The target is a DUF3343 domain-containing protein from Eggerthellaceae.

Target sequence: MASFVIAFDSTHAAIAAQEVLKKPPNGADPVRFSVVSTPAEISAGCGISLSFEAETRINALETLALIHEFYQLASLYERVGDACERRFELLGGGLIGW

Starting antibody Fv, with each chain numbered sequentially: VH: QVQLQESGAEVMKPGASVKISCKATGYTFTGGRMEWMKQRPGGGLEYIGEIYMNNGNTYYNEKFKGKATFTADTSSNTAYMQLSSLTSEDSAVYYCARRTRKGSYWGQGTTLTVSS VL: DIELTQSPATLSVTPGDSVSLSCRASQSVQELFHWYQQKSHEPPRLLIKYAEVLQSGIPSRFSGSGSGTDFTLSINSVETEDFGMYFCGQNFLFTRTFGGGTKLEIK

This is the structural model for those sequences.
């Protein structure tokens, strides 16, 4: 399991995204997440972010894509390194489409 | 099954404006996102932008700001793209597209020809 | 913008041949890279998303590989219905871009 963070451009978007993950439309499986303070390493318009775990980066990107179906300007980061040297690697932002 | 039906081909004079429609059937807008793409002769594919049908929020590729304008009518499940101040560079096939959990769906394309 | 360069521009093959199509990104796009097929007078069709995930309904003779900047679409034993245009696309950040295409044609 790897750790991921989704950061948002506004508090409204961060709150709305929680509802999408708790009760995805059309019966998709809920996504378990924690509400966290946006890490200082991440430049975002909103001080709250969503933290979650997934087995793969592709699984995490599917979670971002689910949010992007309802809200733009959300960015996905992977938490890498250990607690003393943690870093956040940008995996994708905004327009997740195919 | 989602189907996207675009309006018919258009032949326009330079300087005119045109409005292309994209009607979604077989699905109500859950997320509301509809994307627009341009394909010129020779195959070059460009992303124009997107609209969120449920709330009207839009995002435009910088190259198309001022050229394209998106609107939507949720009561008819129809998205619109208006192209203004037409030039021969706007001659292309225009697609609407959307993603669902079951796949990626594209309209059949609207051919626009701008000639004097 | 992130530029995608496809090569070759045209591949002429006989049904039954195996082929590989190349796409190179001007900077890393991580996993946010996709392949499309387009036949004459049809919209593009998504074949592979995230570089390697084959879409439902696409024959298993299609496969994708690569990450970062260099990506390959492989077709094992080309069939007659496979002739047409192939595009790569990326959406790593806020603007999607596409390659110029590779035409797969019958020899």
């Amino acid at each position: 399991m790897a750790s991921f963070v989704i950061a948002f451009d506004s508090t409204h978007a961060a709150i709305a995204a929680q509802e999408v993950l708790k009760k995805p439309p059309n019966g998709a499986d809920p996504v378990r997440f924690s509400v966290v303070s946006t890490p200082a390493e991440i430049s975002a318009g909103c001080g709250i972010s969503l933290s979650f775990e997934a087995e793969t980066r592709i699984n995490a990107l599917e979670t971002l894509a689910l949010i992007h179906e309802f809200y733009q300007l959300a960015s996905l980061y992977e938490r890498v390194g250990d607690a003393c040297e943690r870093r956040f690697e940008l995996l994708g932002g905004g327009l997740i489409g195919w | 099954q989602v189907q996207l039906q675009e309006s018919g081909a258009e032949v326009m004079k330079p300087g005119a404006s045109v409005k292309i429609s994209c009607k979604a059937t077989g699905y109500t807008f859950t997320g509301g996102r509809m994307e627009w793409m341009k394909q010129r002769p020779g195959g070059g594919l460009e992303y124009i932008g997107e609209i969120y049908m449920n709330n009207g929020n839009t995002y435009y590729n910088e190259k198309f700001k001022g050229k394209a304008t998106f609107t939507a009518d949720t009561s008819s499940n129809t998205a619109y793209m208006q192209l203004s101040s037409l030039t021969s560079e706007d001659s292309a096939v225009y697609y609407c597209a959307r993603r669902t959990r079951k796949g990626s769906y594209w309209g059949q394309g609207t051919t626009l020809t701008v000639s004097s | 913008d992130i530029e995608l360069t496809q090569s070759p521009a045209t591949l002429s093959v006989t049904p039954g041949d195996s082929v590989s199509l190349s796409c190179r990104a001007s900077q890393s796009v991580q996993e946010l890279f996709h392949w499309y097929q387009q036949k004459s007078h049809e919209p593009p069709r998504l074949l592979i998303k995230y570089a390697e995930v084959l879409q439902s309904g696409i024959p298993s003779r299609f496969s994708g590989s690569g990450s970062g900047t260099d990506f390959t679409l492989s077709i094992n034993s080309v069939e007659t219905e496979d002739f047409g245009m192939y595009f790569c696309g990326q959406n790593f950040l806020f603007t999607r871009t596409f390659g110029g295409g590779t035409k797969l044609e019958i020899k």

All structures and binding changes here come from computational prediction, not measurement.

Following VH R33Y/Y52D, the first candidate is predicted to bind more weakly than the starting design. VH Tyr52 lies along target residues His68 to Gln72 and hydrogen-bonds to the His68 backbone, while aspartate holds none of this. VH Tyr33 gains packing but gives up arginine's hydrogen bond to the target's Ile96 backbone. The missing ring at VH 52 is the likelier cost.

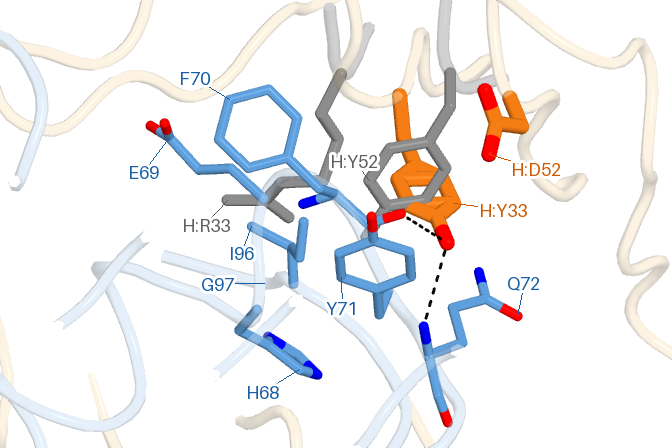
VH R33Y/Y52D near target His68 to Gln72 and Ile96, with old side chains gray, new ones orange and target residues blue. Here and below, any dashes link polar atoms that lie close in one sampled model; a bond that most other predictions lack is treated as absent in the text.

For this binder, VL F94N/T95L is predicted to help binding. VL Phe94 rests on target Leu73, Gly93 and Gly94, whereas the smaller asparagine meets Trp98, which VL Leu95 also grazes. VH Arg33 gains a backbone hydrogen bond with target Glu69. Credit cannot be split between the replacements, and both carry forward in the new incumbent.

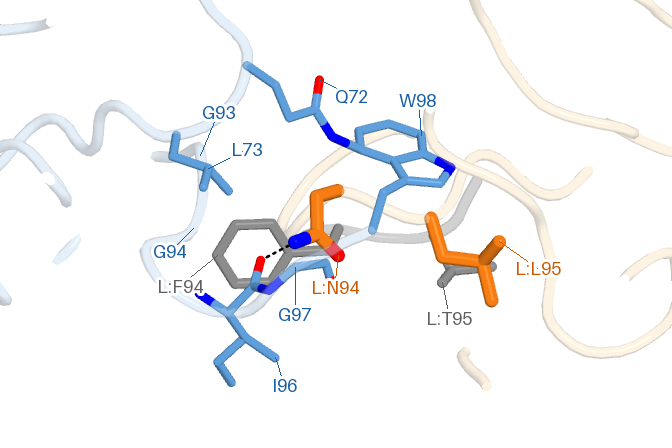
VL F94N/T95L with target Leu73, Gly93, Gly94 and Trp98.

VH F29S with VL N94Q is expected to make the binder neither tighter nor looser than the incumbent. Serine gives up most of VH Phe29's contact with target Pro25, Asn26 and Phe70. VL Gln94 trades target Trp98 for Ile96 and a hydrogen bond to Gln72. Neither replacement is kept.

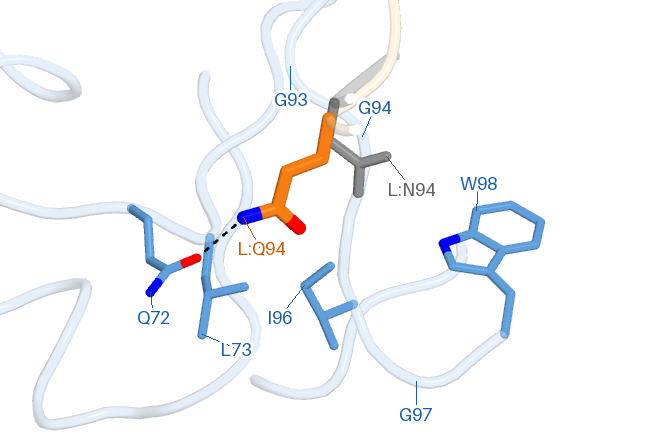
VL N94Q with target Gln72, Ile96 and Trp98.

Following VH F29H/Y52N/R101D/K102S, modelled binding is far weaker. VH Asn52 hydrogen-bonds to the target's Phe70 backbone but loses tyrosine's broad packing, and VH His29 retains only Phe70. VH 101 moves from target Ala28 to Asn26, and VH Ser102 has no lasting partner. The pose shifts, plausibly in part because the tyrosine ring is gone.

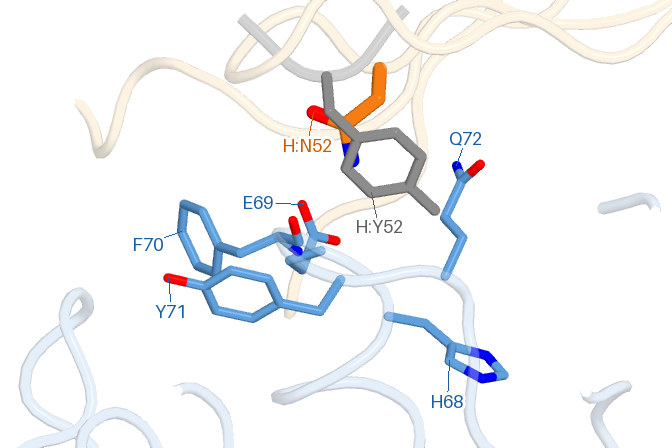
VH Y52N beside target His68 to Gln72.

VH F29S/Y52H hinders binding in the prediction. VH Ser29 loses touch with the target, and VH His52 reaches only target Phe70, without the hydrogen bond to His68. The binder repositions. Since F29S appeared earlier in a neutral pair, suspicion falls on histidine, whose smaller ring covers less of this surface.

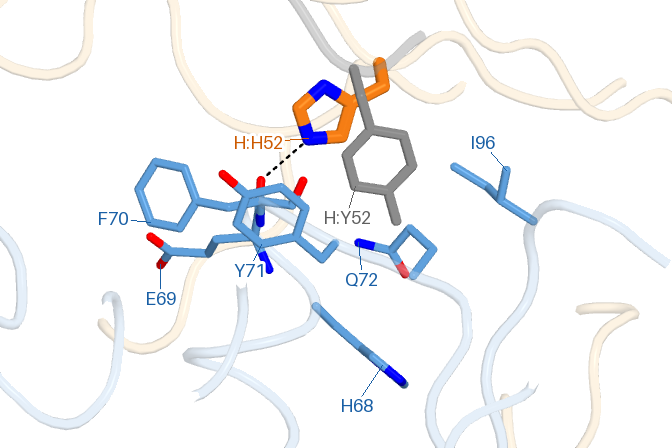
VH Y52H beside target His68 to Gln72.

VH N55L/T100I with VL L32W/E52Y is expected to give a far looser binder. VL Trp32 adds target Leu64, Ile96 and a hydrogen bond to the Leu91 backbone, and VH Leu55 settles against Tyr71. However, VL Tyr52 only skims target Ile58, and VH Ile100 holds nothing. As the pose moves, VL Gln30 loses target Glu89 and Leu91, and VL Phe92 loses Leu90. The added bulk may unseat the binder from this strand.

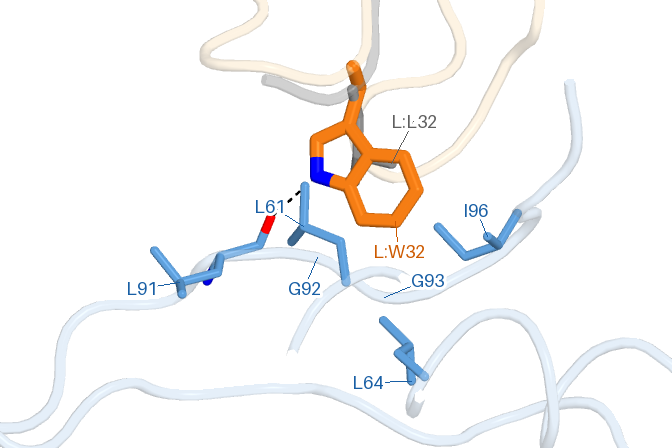
VL L32W with target Leu61, Leu64, Leu91 and Ile96.

Following VL E31D/F92E, predicted binding is far weaker. VL Phe92 covers target Leu90, Leu91 and Gly92 and pairs its backbone with Gly93. Glutamate keeps only faint contact, and the pose changes. VL Asp31 loses just a light touch on target Arg57 and Leu61, so putting a charge beside the strand's leucines is probably the larger problem.

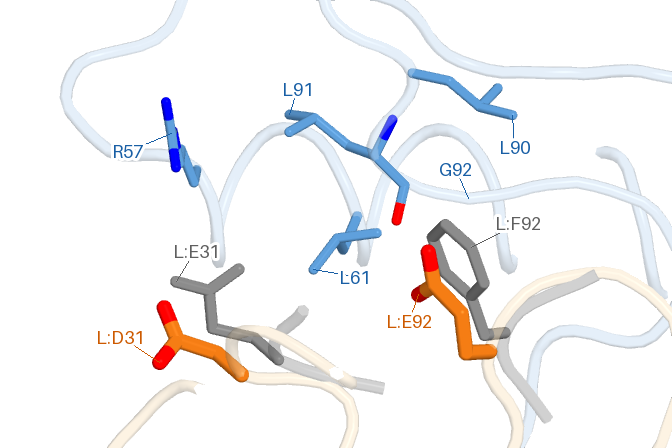
VL E31D/F92E with target Arg57, Leu61 and Leu90 to Gly92.

For this binder, VH N55L with VL Q30I is computed to hinder binding. VL Ile30 still meets target Leu91, but its hydrocarbon side chain cannot reproduce glutamine's hydrogen bonds to Glu89 and the Leu90 backbone. VH Leu55 again contacts target Tyr71 in a shifted pose, apparently without making up for them.

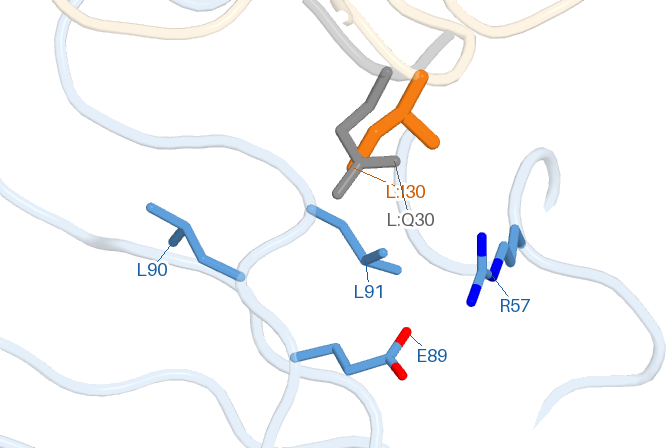
VL Q30I with target Glu89, Leu90 and Leu91.

VH Y52F with VL V53H/F92A/L93I is predicted to leave the binder far looser than the incumbent. VH Phe52 preserves the ring's packing but, lacking a hydroxyl, drops the bond to target His68. VL Ala92 gives up both strand packing and the backbone bond with target Gly93. VL His53 loosens contact with target Ile58, and VL 93 stays marginal. Several losses probably add up.

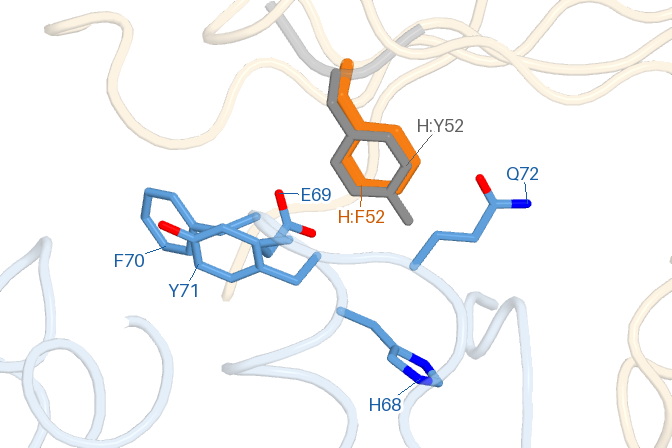
VH Y52F beside target His68 to Gln72.

Following VL Y50D/L95W, the candidate is predicted to bind far more weakly. It cannot be placed reliably, so its contacts are unknown. In the incumbent, VL Tyr50 lies on the target's helical Ile58, Leu61 and Glu62 and hydrogen-bonds to Glu62, while VL Leu95 just brushes Trp98. Aspartate would remove that aromatic cover, although the bulky tryptophan may also contribute.

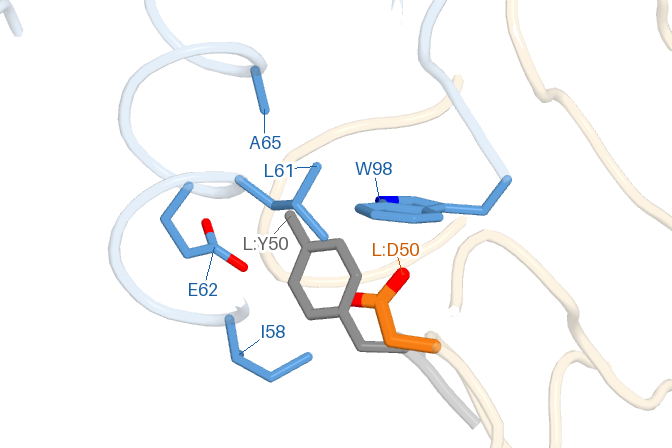
VL Y50D with target Ile58, Leu61 and Glu62.

VH Y52F with VL F92I hinders modelled binding. VH Phe52 again keeps its packing and loses the bond to target His68. VL Ile92 retains the backbone bond with target Gly93 but not the packing on Leu90 to Gly92, and the pose shifts. Hydrophobicity alone seems insufficient at VL 92, though the missing hydroxyl clouds that reading.

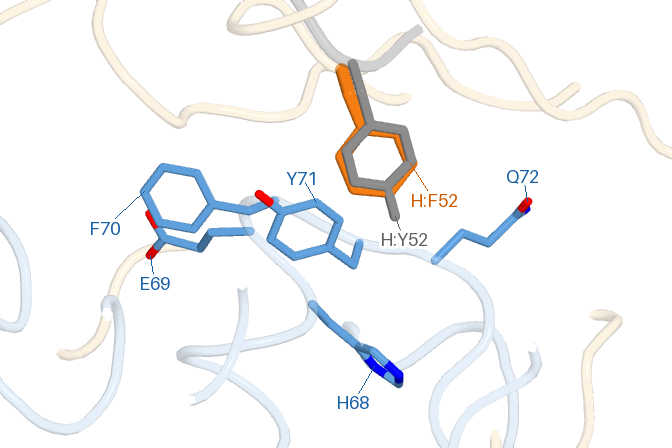
VH Y52F with target His68, Phe70 and Tyr71.

VH F29L/G32E is expected to leave binding neither tighter nor looser. VH Leu29 loses the ring's contacts with target Pro25, Asn26 and Phe70, which therefore look dispensable. VH Glu32, like glycine, only grazes target Glu69 and Phe70. The incumbent stays.

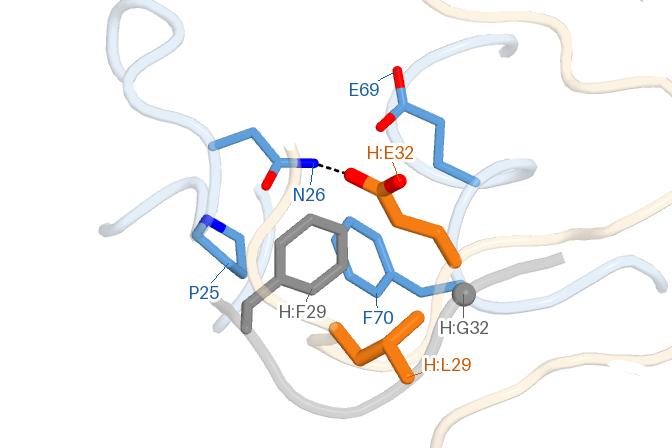
VH F29L/G32E with target Pro25, Asn26, Glu69 and Phe70.

Following VH F29H/T100N, predicted binding is about as strong as before. VH His29 keeps target Asn26 and Phe70 but not Pro25, and VH Asn100 loses a faint contact with Glu69. VL Asn94 also leaves target Trp98 at no evident cost. Neither replacement carries forward.

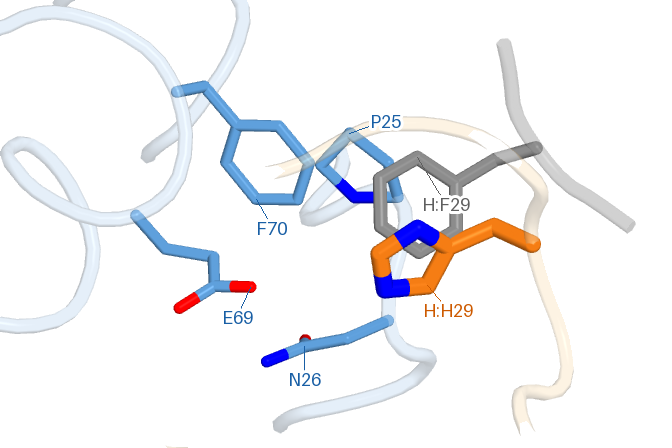
VH F29H with target Pro25, Asn26 and Phe70.

For this binder, VH T30E/K102L is predicted to help binding. VH Thr30 has no stable partner, whereas the longer glutamate reaches target Pro25, perhaps through its methylene groups. VH Leu102 loses lysine's slight contact with target Asn26. The added packing may explain the gain, but neither replacement is tested alone. Both enter the incumbent.

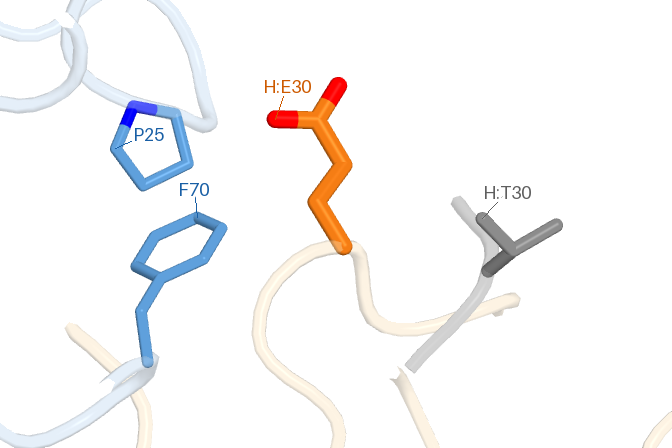
VH T30E near target Pro25 and Phe70, with the old binder laid onto the new pose.

VH R99F with VL Y50K is expected to make the binder far looser than this incumbent. No dependable pose emerges. VH Arg99 has no persistent target contact to lose, whereas VL Tyr50 covers target Ile58, Leu61 and Glu62. Candidates with either charge at VL 50 fare badly, suggesting that the ring matters more than charge pairing, though each carries a second replacement.

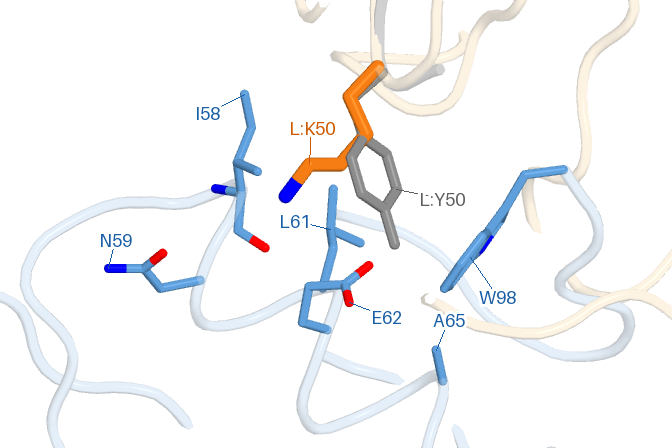
VL Y50K near target Ile58, Leu61 and Glu62, with the variant laid onto the earlier design's pose.

Following VH F29S/M53R/N57D with VL L32V, the candidate is predicted to bind more strongly. VH Phe29 is by now out of contact, and serine just brushes target Asn26 and Glu69. VH 53 and 57 have no steady partners before or after. VL Val32 keeps target Leu61 but releases Gly92. The unchanged VH Asn54 now packs against target Phe70 and hydrogen-bonds to its backbone, while VL Tyr50 loses its hydrogen bond to Glu62. The benefit may be indirect, through a resettled CDR-H2 loop. All four replacements carry forward.

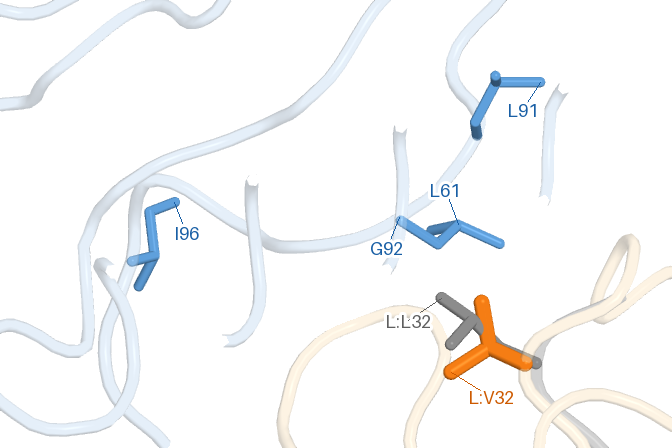
VL L32V with target Leu61 and Gly92.

VL E52Q/L95Y is binding-neutral in the prediction. VL 52 contacts target Ile58 with or without its charge, and either leucine or tyrosine at VL 95 rests against target Trp98. The incumbent is retained.

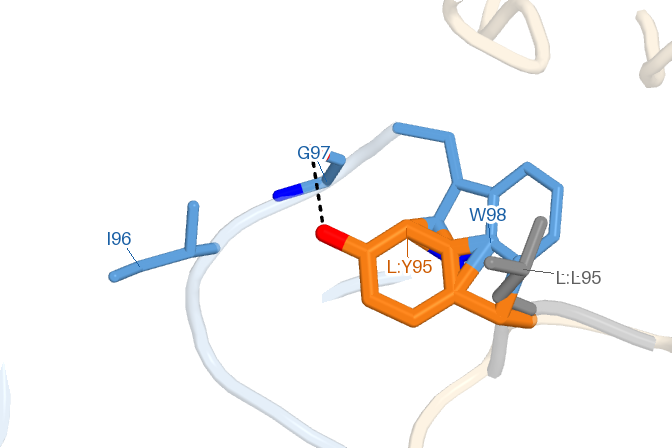
VL L95Y with target Ile96, Gly97 and Trp98.

VH G31K/Y59Q/R101H with VL N94T is expected to give a looser binder. VL Asn94 by now hydrogen-bonds to the backbone of target Gln72 and Gly94, and threonine loses both bonds. VH His101 exchanges a hydrogen bond to target Glu69 for one to Asn26. VH Gln59 bonds to target Gln72 but leaves Leu73 and Gly97, while VH 31 stays peripheral. Bonds from VH Gly32 to target Glu69 and VH Glu50 to target Gln72 also vanish. The thinner polar network probably explains the decline, and nothing is kept.

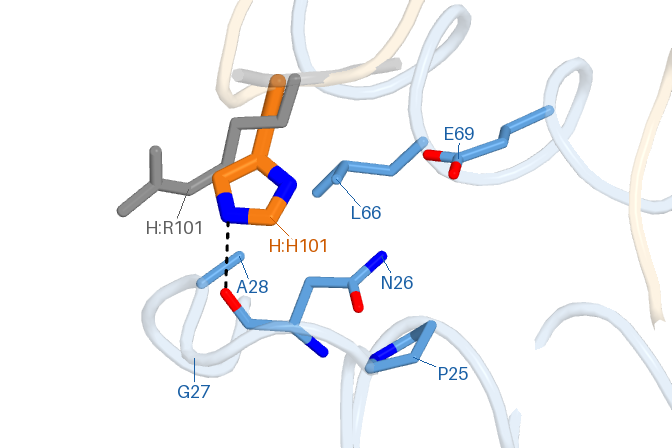
VH R101H with target Asn26, Ala28, Leu66 and Glu69.

The best design carries VH F29S/T30E/M53R/N57D/K102L and VL L32V/F94N/T95L. It is predicted to bind far better than the start, with a confidently modelled interface.

Final sequence: VH: QVQLQESGAEVMKPGASVKISCKATGYTSEGGRMEWMKQRPGGGLEYIGEIYRNNGDTYYNEKFKGKATFTADTSSNTAYMQLSSLTSEDSAVYYCARRTRLGSYWGQGTTLTVSS VL: DIELTQSPATLSVTPGDSVSLSCRASQSVQEVFHWYQQKSHEPPRLLIKYAEVLQSGIPSRFSGSGSGTDFTLSINSVETEDFGMYFCGQNFLNLRTFGGGTKLEIK

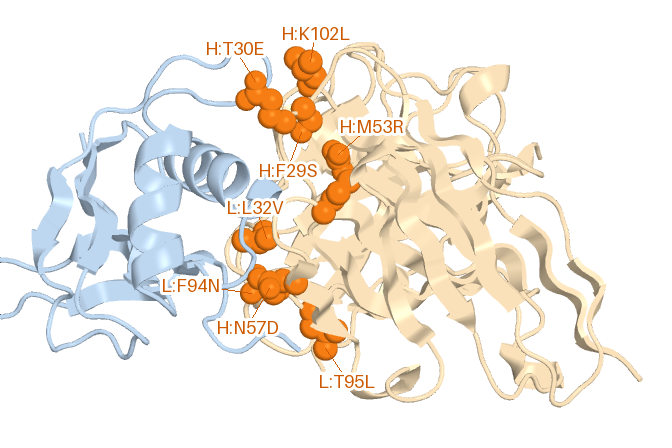
The final complex, with the target pale blue, the binder pale orange and side chains that differ from the start as orange spheres.

Against this target, the predictions favor three aromatic anchors, inferred from candidates that each combine replacements. VH Tyr52 spans target Glu69 to Gln72 and bonds to the His68 backbone, VL Tyr50 covers the helix at target Ile58, Leu61 and Glu62, and VL Phe92 covers the strand at target Leu90 to Gly92. Around them, the favored design uses amides at VL 30, VL 94 and VH 54 to bond to exposed target backbone. Its own backbone at VH 32, 33 and 101 holds target Glu69, and VL Lys49 forms a salt bridge with target Glu62. A compact aliphatic residue at VL 32 and glutamate at VH 30 accompany gains, while VH 29 tolerates variety. The predictions disfavor shrinking or charging the anchors, crowding VL 32, and trading hydrogen-bonding amides for side chains that cannot reach or bond to the same partners.